# Mutations in a minibinder modelled against a rhodanese domain

The starting design was a 73-residue minibinder directed at a rhodanese domain-containing protein from Hyphomonadaceae. All structures were computed, and every statement about binding is a prediction from those models rather than a measurement.

Target sequence: MGLFDKLFGGSSRPAIPQIDPADANDRVRKKQLILVDVRTESEWESGIPKGAHTVTLGDPRMVDTIYGFMKEDASAPVAVICRSGMRSGRAAKLLAGAGFTDVSNVRGGMMAWTAANLPVKQYRK

Starting binder sequence: SEEEEEEYKRRFEEFKRRIKEEYGLELNVELEFTKRALKRQYKIAKGLMKKAGVPEEVLEELKRFFEEIMRSQ

Co-folded model of the target and the binder:
């Protein structure tokens, strides 16, 4: 245990990489990234990133569901997005702890996504 | 019990260290002691190990380890 851990009282787990919304969008369009919106269903009703999958952070099947989106390849690149980046940061840590090897958090969430005028689509139940 | 779960965690950490040393695979699977989580953890670990070229006898070792945990639950 290092001095950093004592001063901040938390575990010293590796930080989840952040990905900018524009870069995430480009990679999703090129089919080089699986993007997952982990907000609530009511939030999805206002729109989700074009090309994104949906599963809420509170879903007990979230990790299994995302694994399915990745065609059962835990090494495939995946990014998670929420409103501001906080919930998706927690989702990313859960994925990393489940063995996913290439997990990113979308910097600034949907707030940054919409501020950058990136494409959104209608959520269909 | 918590004591049994901690022993399984120690055994799995040793297994992961061996896989990293012998095959270069950093296996970041953390044990969670529910039936659903154990099934998922086994599936993910097996898939990553197969992709890394881990031999069948070591894959069988993984299978027996998870079966042992499942029986103890």
């Amino acid at each position: 245990m290092g001095l950093f851990d004592k001063l901040f009282g938390g575990s010293s787990r590796p930080a989840i990489p952040q990905i900018d919304p524009a870069d995430a969008n480009d990679r999703v369009r090129k089919k080089q990234l699986i993007l997952v919106d982990v907000r609530t269903e009511s939030e999805w009703e206002s729109g989700i990133p074009k090309g994104a999958h949906t599963v809420t952070l509170g879903d007990p099947r979230m990790v299994d569901t995302i694994y399915g989106f990745m065609k059962e390849d835990a090494s495939a690149p995946v990014a998670v997005i929420c409103r501001s980046g906080m919930r998706s940061g927690r989702a990313a840590k859960l994925l990393a702890g489940a063995g996913f090897t290439d997990v990113s958090n979308v910097r600034g969430g949907m707030m940054a996504w919409t501020a950058a005028n990136l494409p959104v689509k209608q959520y269909r139940k | 019990s918590e004591e049994e779960e901690e022993e399984y965690k120690r055994r799995f950490e040793e297994f992961k260290r061996r896989i990293k040393e012998e095959y270069g695979l950093e296996l970041n699977v953390e044990l969670e002691f529910t039936k659903r989580a154990l099934k998922r953890q086994y599936k993910i670990a097996k898939g990553l190990m197969k992709k890394a070229g881990v031999p069948e006898e070591v894959l069988e070792e993984l299978k027996r380890f998870f079966e042992e945990i499942m029986r103890s639950q």

The design sat on the target through a loop and its second helix. In the loop, N28 and E30 formed backbone hydrogen bonds with target G99 and G97. Along the helix, I44 rested on target Y67, G99 and F100, and L48 on target A74 and T101. Binder R40, K43 and K51 formed salt bridges with target D64, E72 and D73, respectively, while binder R36 lay near the like-charged target R61.

Below, residues belong to the binder unless marked as the target's.

## Round 1: E30D and R40M

For this binder, E30D with R40M was predicted to help binding greatly. D30 kept the backbone bond to target G97 and added a salt bridge to target R13. M40 gave up arginine's salt bridge but lay against target D64 and Y67, plausibly because a flexible nonpolar chain suits an aromatic neighbour. I44 also gained contact with target A98. Neither mutation could be credited alone, and both were carried forward as the running best.

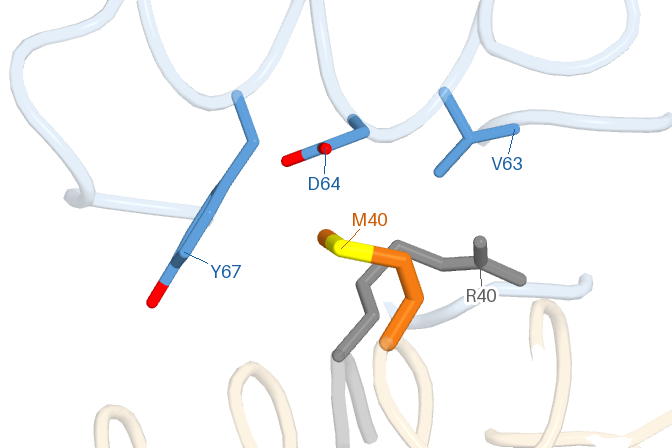
R40M beside target V63, D64 and Y67, with the old side chain gray, the new one orange and target residues blue. Only one of the repeated predictions is pictured each time, with dashes for its possible hydrogen bonds; the text follows the consensus of the predictions, so the two can differ.

## Round 2: E26L, V29K, D30E and K51R

With E26L, V29K, D30E and K51R present, the binder's modelled hold loosened sharply, and no reliable placement emerged. Three mutations fell in the loop, including at the partner of target R13. The fourth enlarged the lysine that had bonded to target D73 and S75. Their effects could not be separated, and the set was dropped.

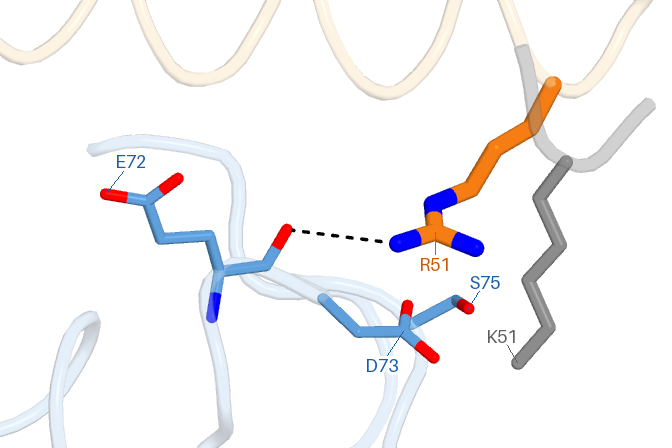
K51R with target E72, D73 and S75.

## Round 3: V29I and E67D

When V29I and E67D were introduced, predicted affinity fell steeply. Neither new residue touched the target consistently, but the loop's contacts shifted. D30 lost its bonds to target R13 and G97, and N28 exchanged its bond to target G99 for one to target A96. Q41 gained a bond to the backbone of target G97. The disturbed loop may explain the loss, and the pair was discarded.

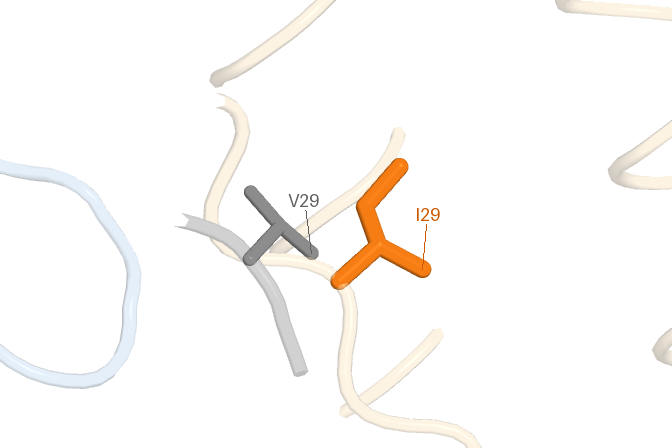
V29I, with the old binder laid onto the new pose and no target residue close enough to draw.

## Round 4: E13R, E26Q, D30Y and R36Q

Compared with the running best, E13R, E26Q, D30Y and R36Q produced much looser predicted binding. Y30 lay against target G97 but lacked aspartate's salt bridge and backbone bond, a likely cost. Q36 removed a positive charge near target R61 and only grazed that area. Binder positions 13 and 26 had no lasting contact before or after. None was kept.

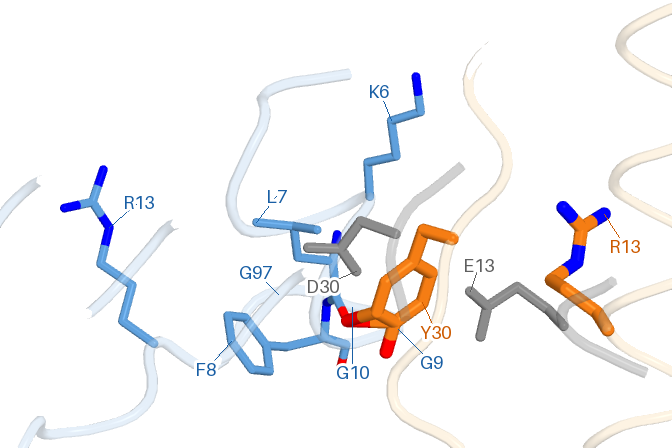
D30Y and E13R with target residues including F8, R13 and G97.

## Round 5: M70L

For this binder, M70L was predicted to be roughly binding-neutral. This third-helix position had no lasting target contact with either hydrophobic side chain, and the running best stood.

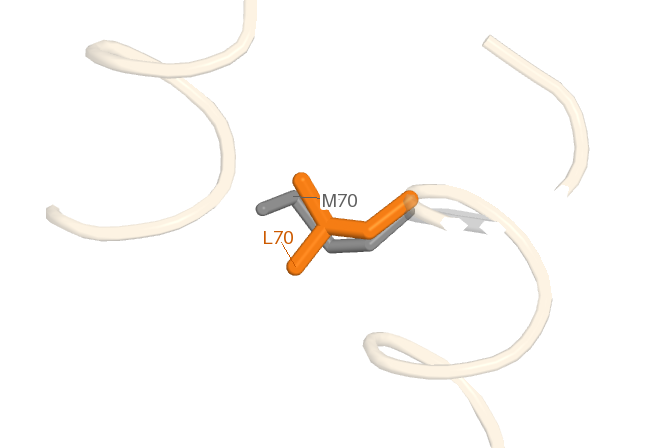
M70L, with no target residue near enough to draw.

## Round 6: V29I and M70L

With V29I and M70L in place, the modelled hold stayed about the same, and neither was adopted. Valine had only brushed the target, whereas the larger isoleucine rested on target G99. Its tolerance here suggested that the loss in round 3 arose from E67D or from that particular pairing.

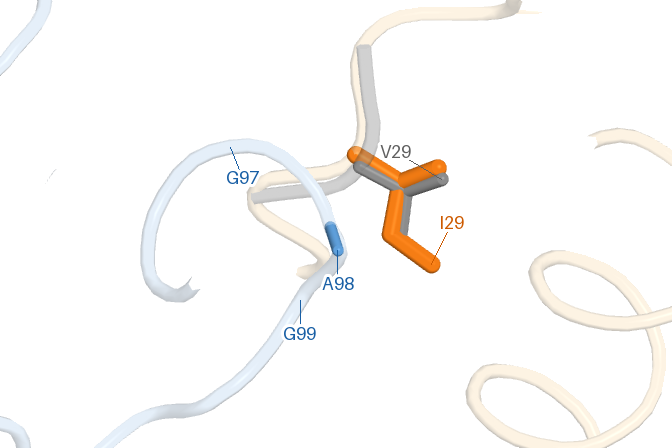
V29I beside target G97, A98 and G99.

## Round 7: I44T

When I44T was introduced, predicted affinity dropped sharply, and the binder could not be placed with confidence. Isoleucine had fitted against target Y67, A98, G99 and F100. Threonine is smaller and carries a hydroxyl, so it probably suited this nonpolar patch poorly. I44 was retained.

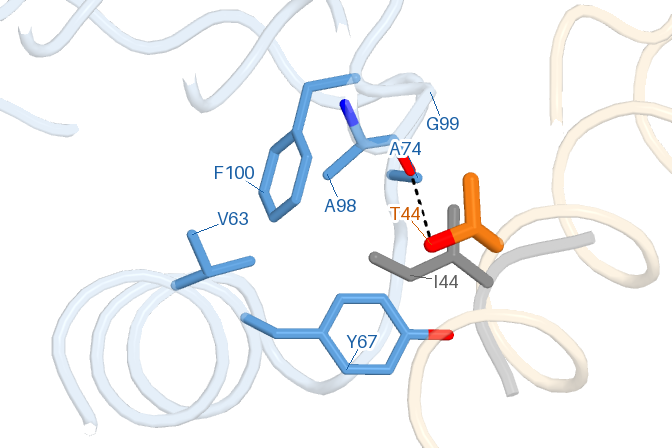
I44T with target residues including Y67, A98, G99 and F100.

## Round 8: D30G

Relative to the running best, D30G gave looser predicted binding. Glycine preserved the backbone bond to target G97 but lost the salt bridge to target R13, and may have made the loop more flexible. This single mutation indicated that the aspartate side chain itself contributed, and D30 stayed.

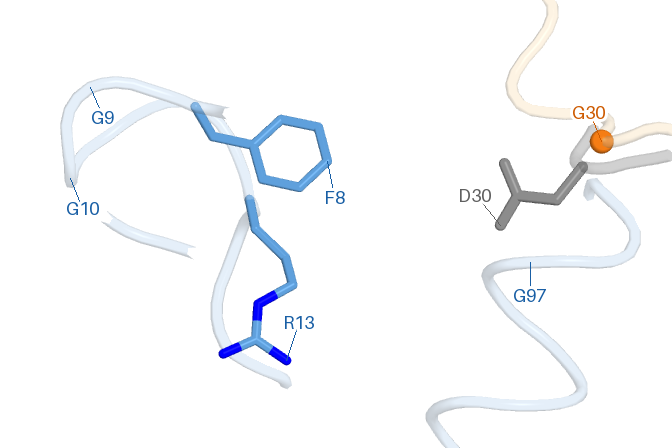
D30G with target residues including R13 and G97.

## Round 9: R36F and K51L

For this binder, R36F with K51L was predicted to hinder binding severely, leaving no dependable pose. Phenylalanine removed the like charge near target R61, but leucine could not reproduce lysine's bonds to target D73 and S75. Both put hydrophobic groups beside charged residues, a possible cause, and both were dropped.

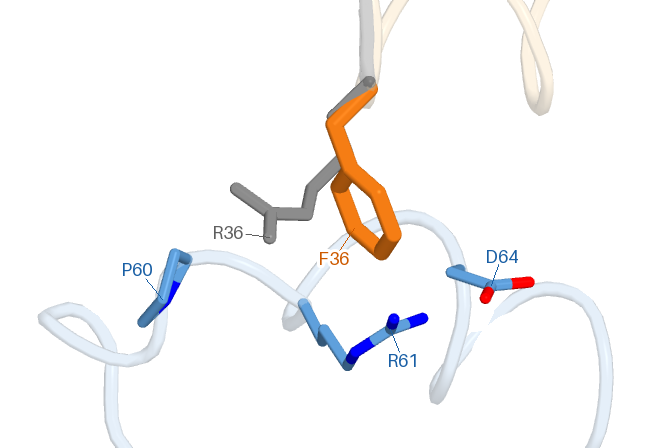
R36F, laid onto the earlier design's pose, near target P60, R61 and D64.

## Round 10: E4R, I19V, N28D and V29I

With E4R, I19V, N28D and V29I present, the modelled hold tightened. N28 had touched target R13 and formed a backbone-mediated bond with it. D28 instead made a salt bridge, placing another carboxylate beside that arginine while keeping the backbone bond to target G99. I29 rested on target G99, and first-helix positions 4 and 19 remained without lasting contact. The charge pairing was a plausible but unisolated cause, and all four mutations entered the running best.

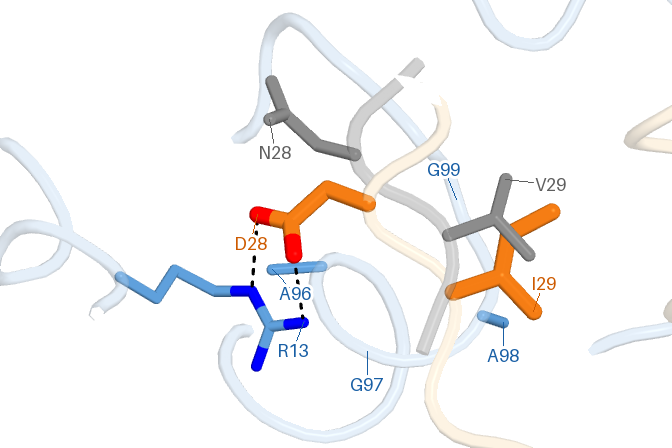
N28D and V29I with target R13 and A96 to G99.

## Round 11: K20I, D28Y, K43R and K51E

When K20I, D28Y, K43R and K51E were introduced, predicted affinity fell heavily, and the binder's placement became uncertain. Y28 removed a charge partner of target R13, and E51 put an acid where lysine had paired with target D73. K43 had contacted target Y67 and E72, while K20 had no regular partner. Several causes were possible, and the set was rejected.

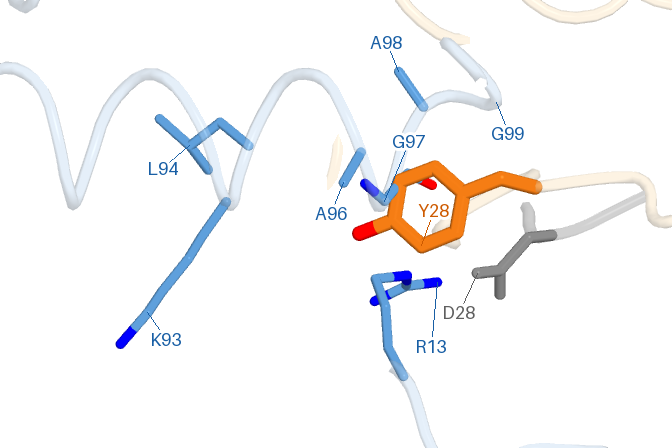
D28Y, laid onto the earlier design's pose, with target residues including R13, A96 and G99.

## Round 12: D28N and D30E

Against the running best, D28N with D30E produced looser predicted binding. Both backbone bonds survived, and E30 still paired with target R13, but the neutral N28 did not. K43 also lost its contacts with target Y67 and E72. The two short acids appeared to suit this setting better and were retained.

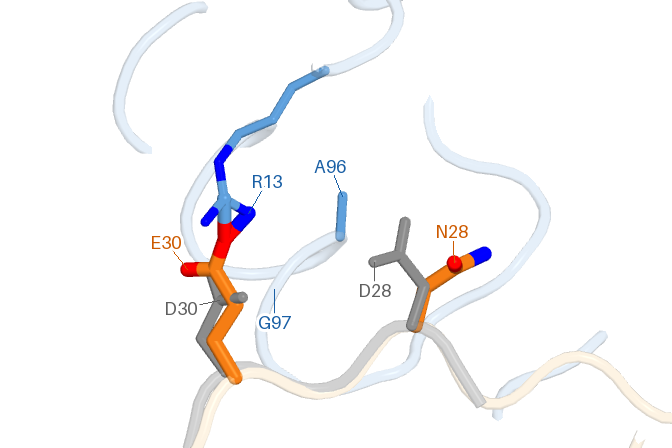
D28N and D30E beside target R13, A96 and G97.

## Round 13: K20Y and L48Q

For this binder, K20Y with L48Q was predicted to hinder binding strongly, and no trustworthy pose was found. L48 had covered target A74, S75 and T101, whereas K20 lay outside the steady interface. Replacing leucine with a polar amide was the likelier cause, though it was not tested alone. Neither mutation was kept.

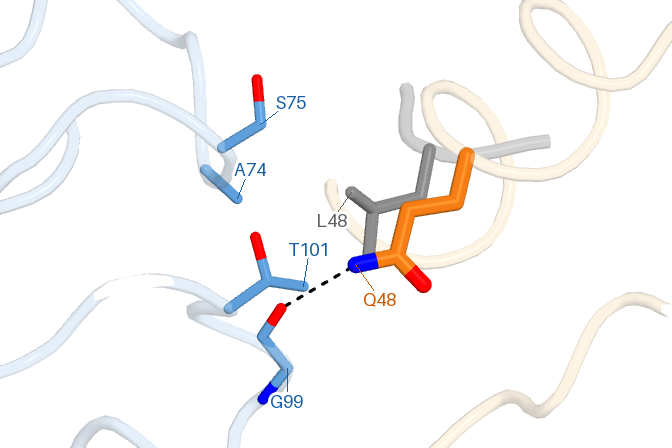
L48Q with target A74, S75, G99 and T101.

## Round 14: I29V, D30E, M40R and K43R

With I29V, D30E, M40R and K43R present, the modelled hold loosened greatly, and the binder sat differently. V29 lost contact, and E30 left target R13 and G97, merely grazing target M1. R40 moved to target A98, while R43 engaged target D64, Y67, A74 and A98. The new contacts apparently did not replace the loop's anchorage, and the variant was set aside.

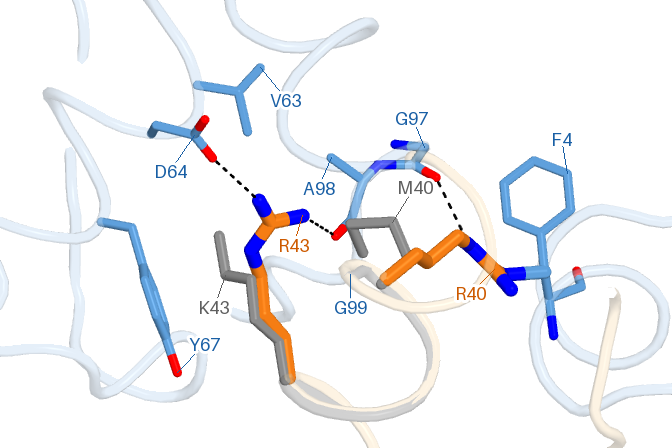
K43R and M40R, with the old binder laid onto the new pose, among target residues including D64, Y67 and A98.

## Round 15: D28N, D30E, M40R and I44V

When D28N, D30E, M40R and I44V were introduced, predicted affinity held about level. The loop lost its salt bridges to target R13 but kept its backbone bonds and added one to target A96. R40 and R36 both paired with target D64, and V44 stayed against target Y67 and G99. These helix contacts may have offset the loop mutations shared with round 12. The running best was unchanged.

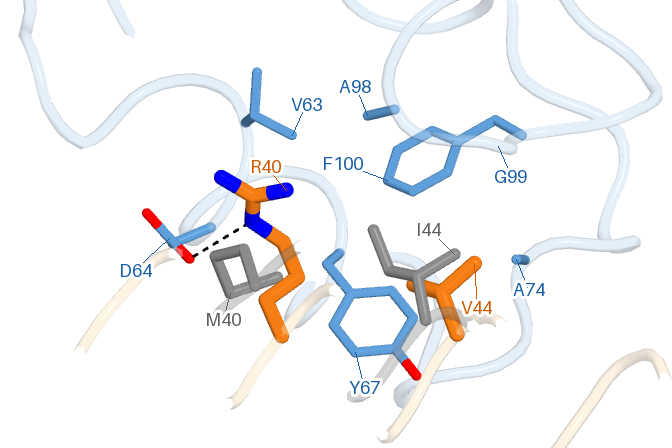
I44V and M40R with target residues including D64, Y67, A74 and G99.

## Round 16: D30N

Compared with the running best, D30N gave far looser predicted binding, with no reliable pose. Asparagine nearly matches aspartate in size but lacks its charge, which pointed to the salt bridge with target R13. The contacts did not explain why the loss was steeper than with glycine in the earlier design. D30 stayed.

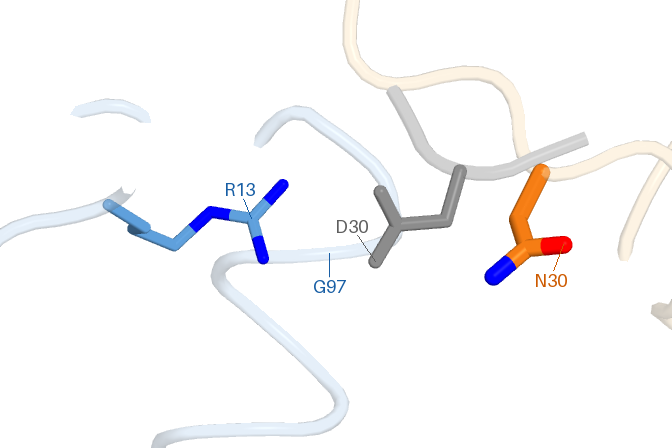
D30N, laid onto the earlier design's pose, beside target R13 and G97.

## Round 17: E26F, D30L, L48A and K51A

For this binder, E26F, D30L, L48A and K51A together were predicted to hinder binding severely, leaving the pose unresolved. E26 had no regular contact, but the other mutations removed the acid facing target R13, the bulk against target A74 and T101, and the amine paired with target D73. Both ends of the interface were probably weakened, and none was kept.

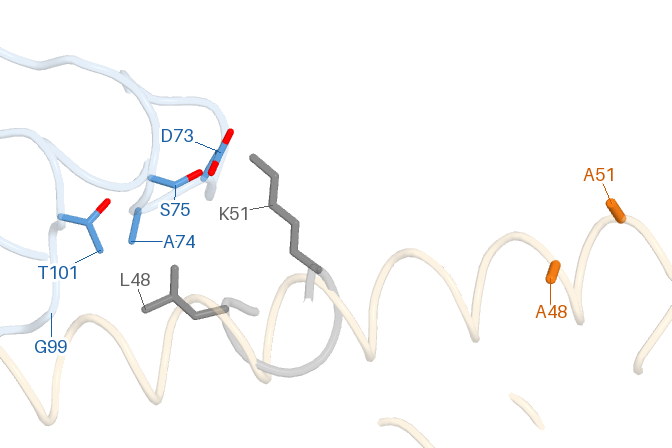
L48A and K51A, laid onto the earlier design's pose, with target residues including D73, A74, S75 and T101.

## Round 18: Q41A

With Q41A present, the modelled hold tightened. Neither side chain touched the target consistently, so the contacts did not explain the gain. Alanine favors helices and may have steadied the segment bearing M40 and I44. The mutation joined the running best.

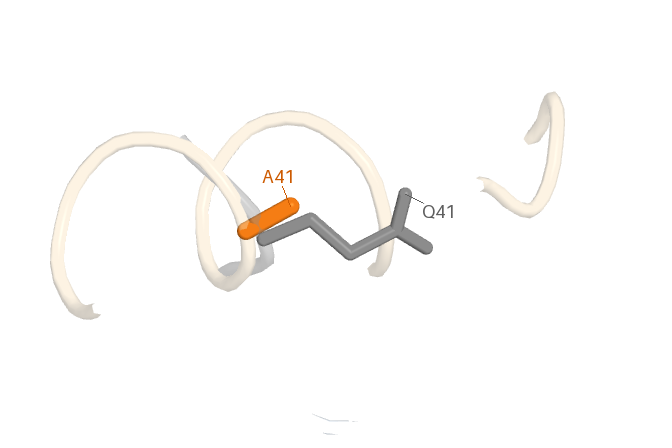
Q41A, with no target residue close enough to draw.

## Round 19: K43V

When K43V was introduced, predicted affinity fell sharply, and the binder had no well-defined placement. K43 had lain along target Y67 and formed a backbone-mediated hydrogen bond with it. Short, branched valine probably lacked that reach and is also less suited to a helix. K43 was retained.

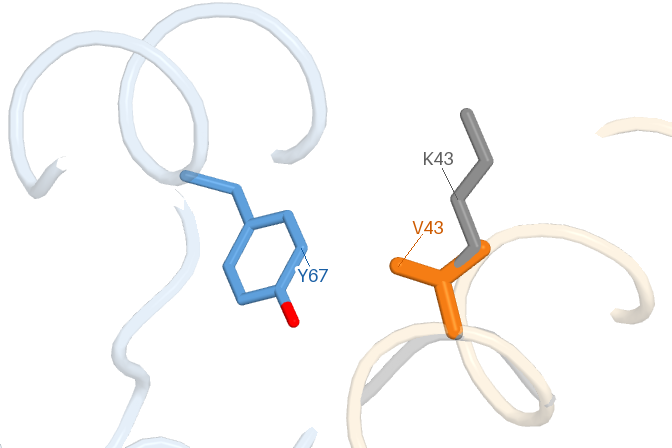
K43V, laid onto the earlier design's pose, beside target Y67.

## The final design and what the predictions favor

The best design overall came from round 18 and carried E4R, I19V, N28D, V29I, E30D, R40M and Q41A. Its interface was modelled with confidence, and its predicted binding was far stronger than that of the starting design.

Final binder sequence: SEEREEEYKRRFEEFKRRVKEEYGLELDIDLEFTKRALKMAYKIAKGLMKKAGVPEEVLEELKRFFEEIMRSQ

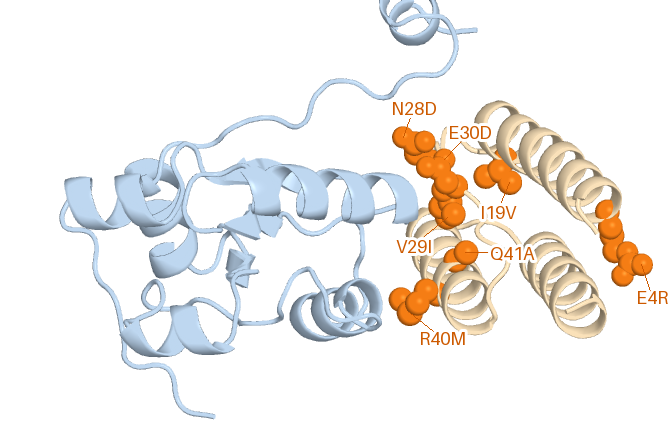
The final complex, with the target pale blue, the binder pale orange and side chains that differ from the start shown as orange spheres.

The predictions favored a binder loop that bonded to the backbone of target G97 and G99 and offered aspartates at positions 28 and 30 to target R13. The evidence was most direct at position 30, where both neutral replacements tested alone lowered predicted affinity.

On the second helix, they favored a nonpolar residue at 44 against target Y67 and F100, leucine at 48 against target A74 and T101, and lysine at 43 along target Y67. Lysine at 51 suited target D73 and S75, although positions 48 and 51 were only changed alongside others. Methionine at 40 fitted against target D64 and Y67, with R40 and V44 tolerated in one combination. Alanine was preferred to glutamine at 41 despite making no steady contact.

The changes to avoid, by these predictions, were removing the charge at 30, introducing polarity at 44 and shortening 43 to valine. Less certainly, they also included a polar residue at 48 and loss of the positive charge at 51.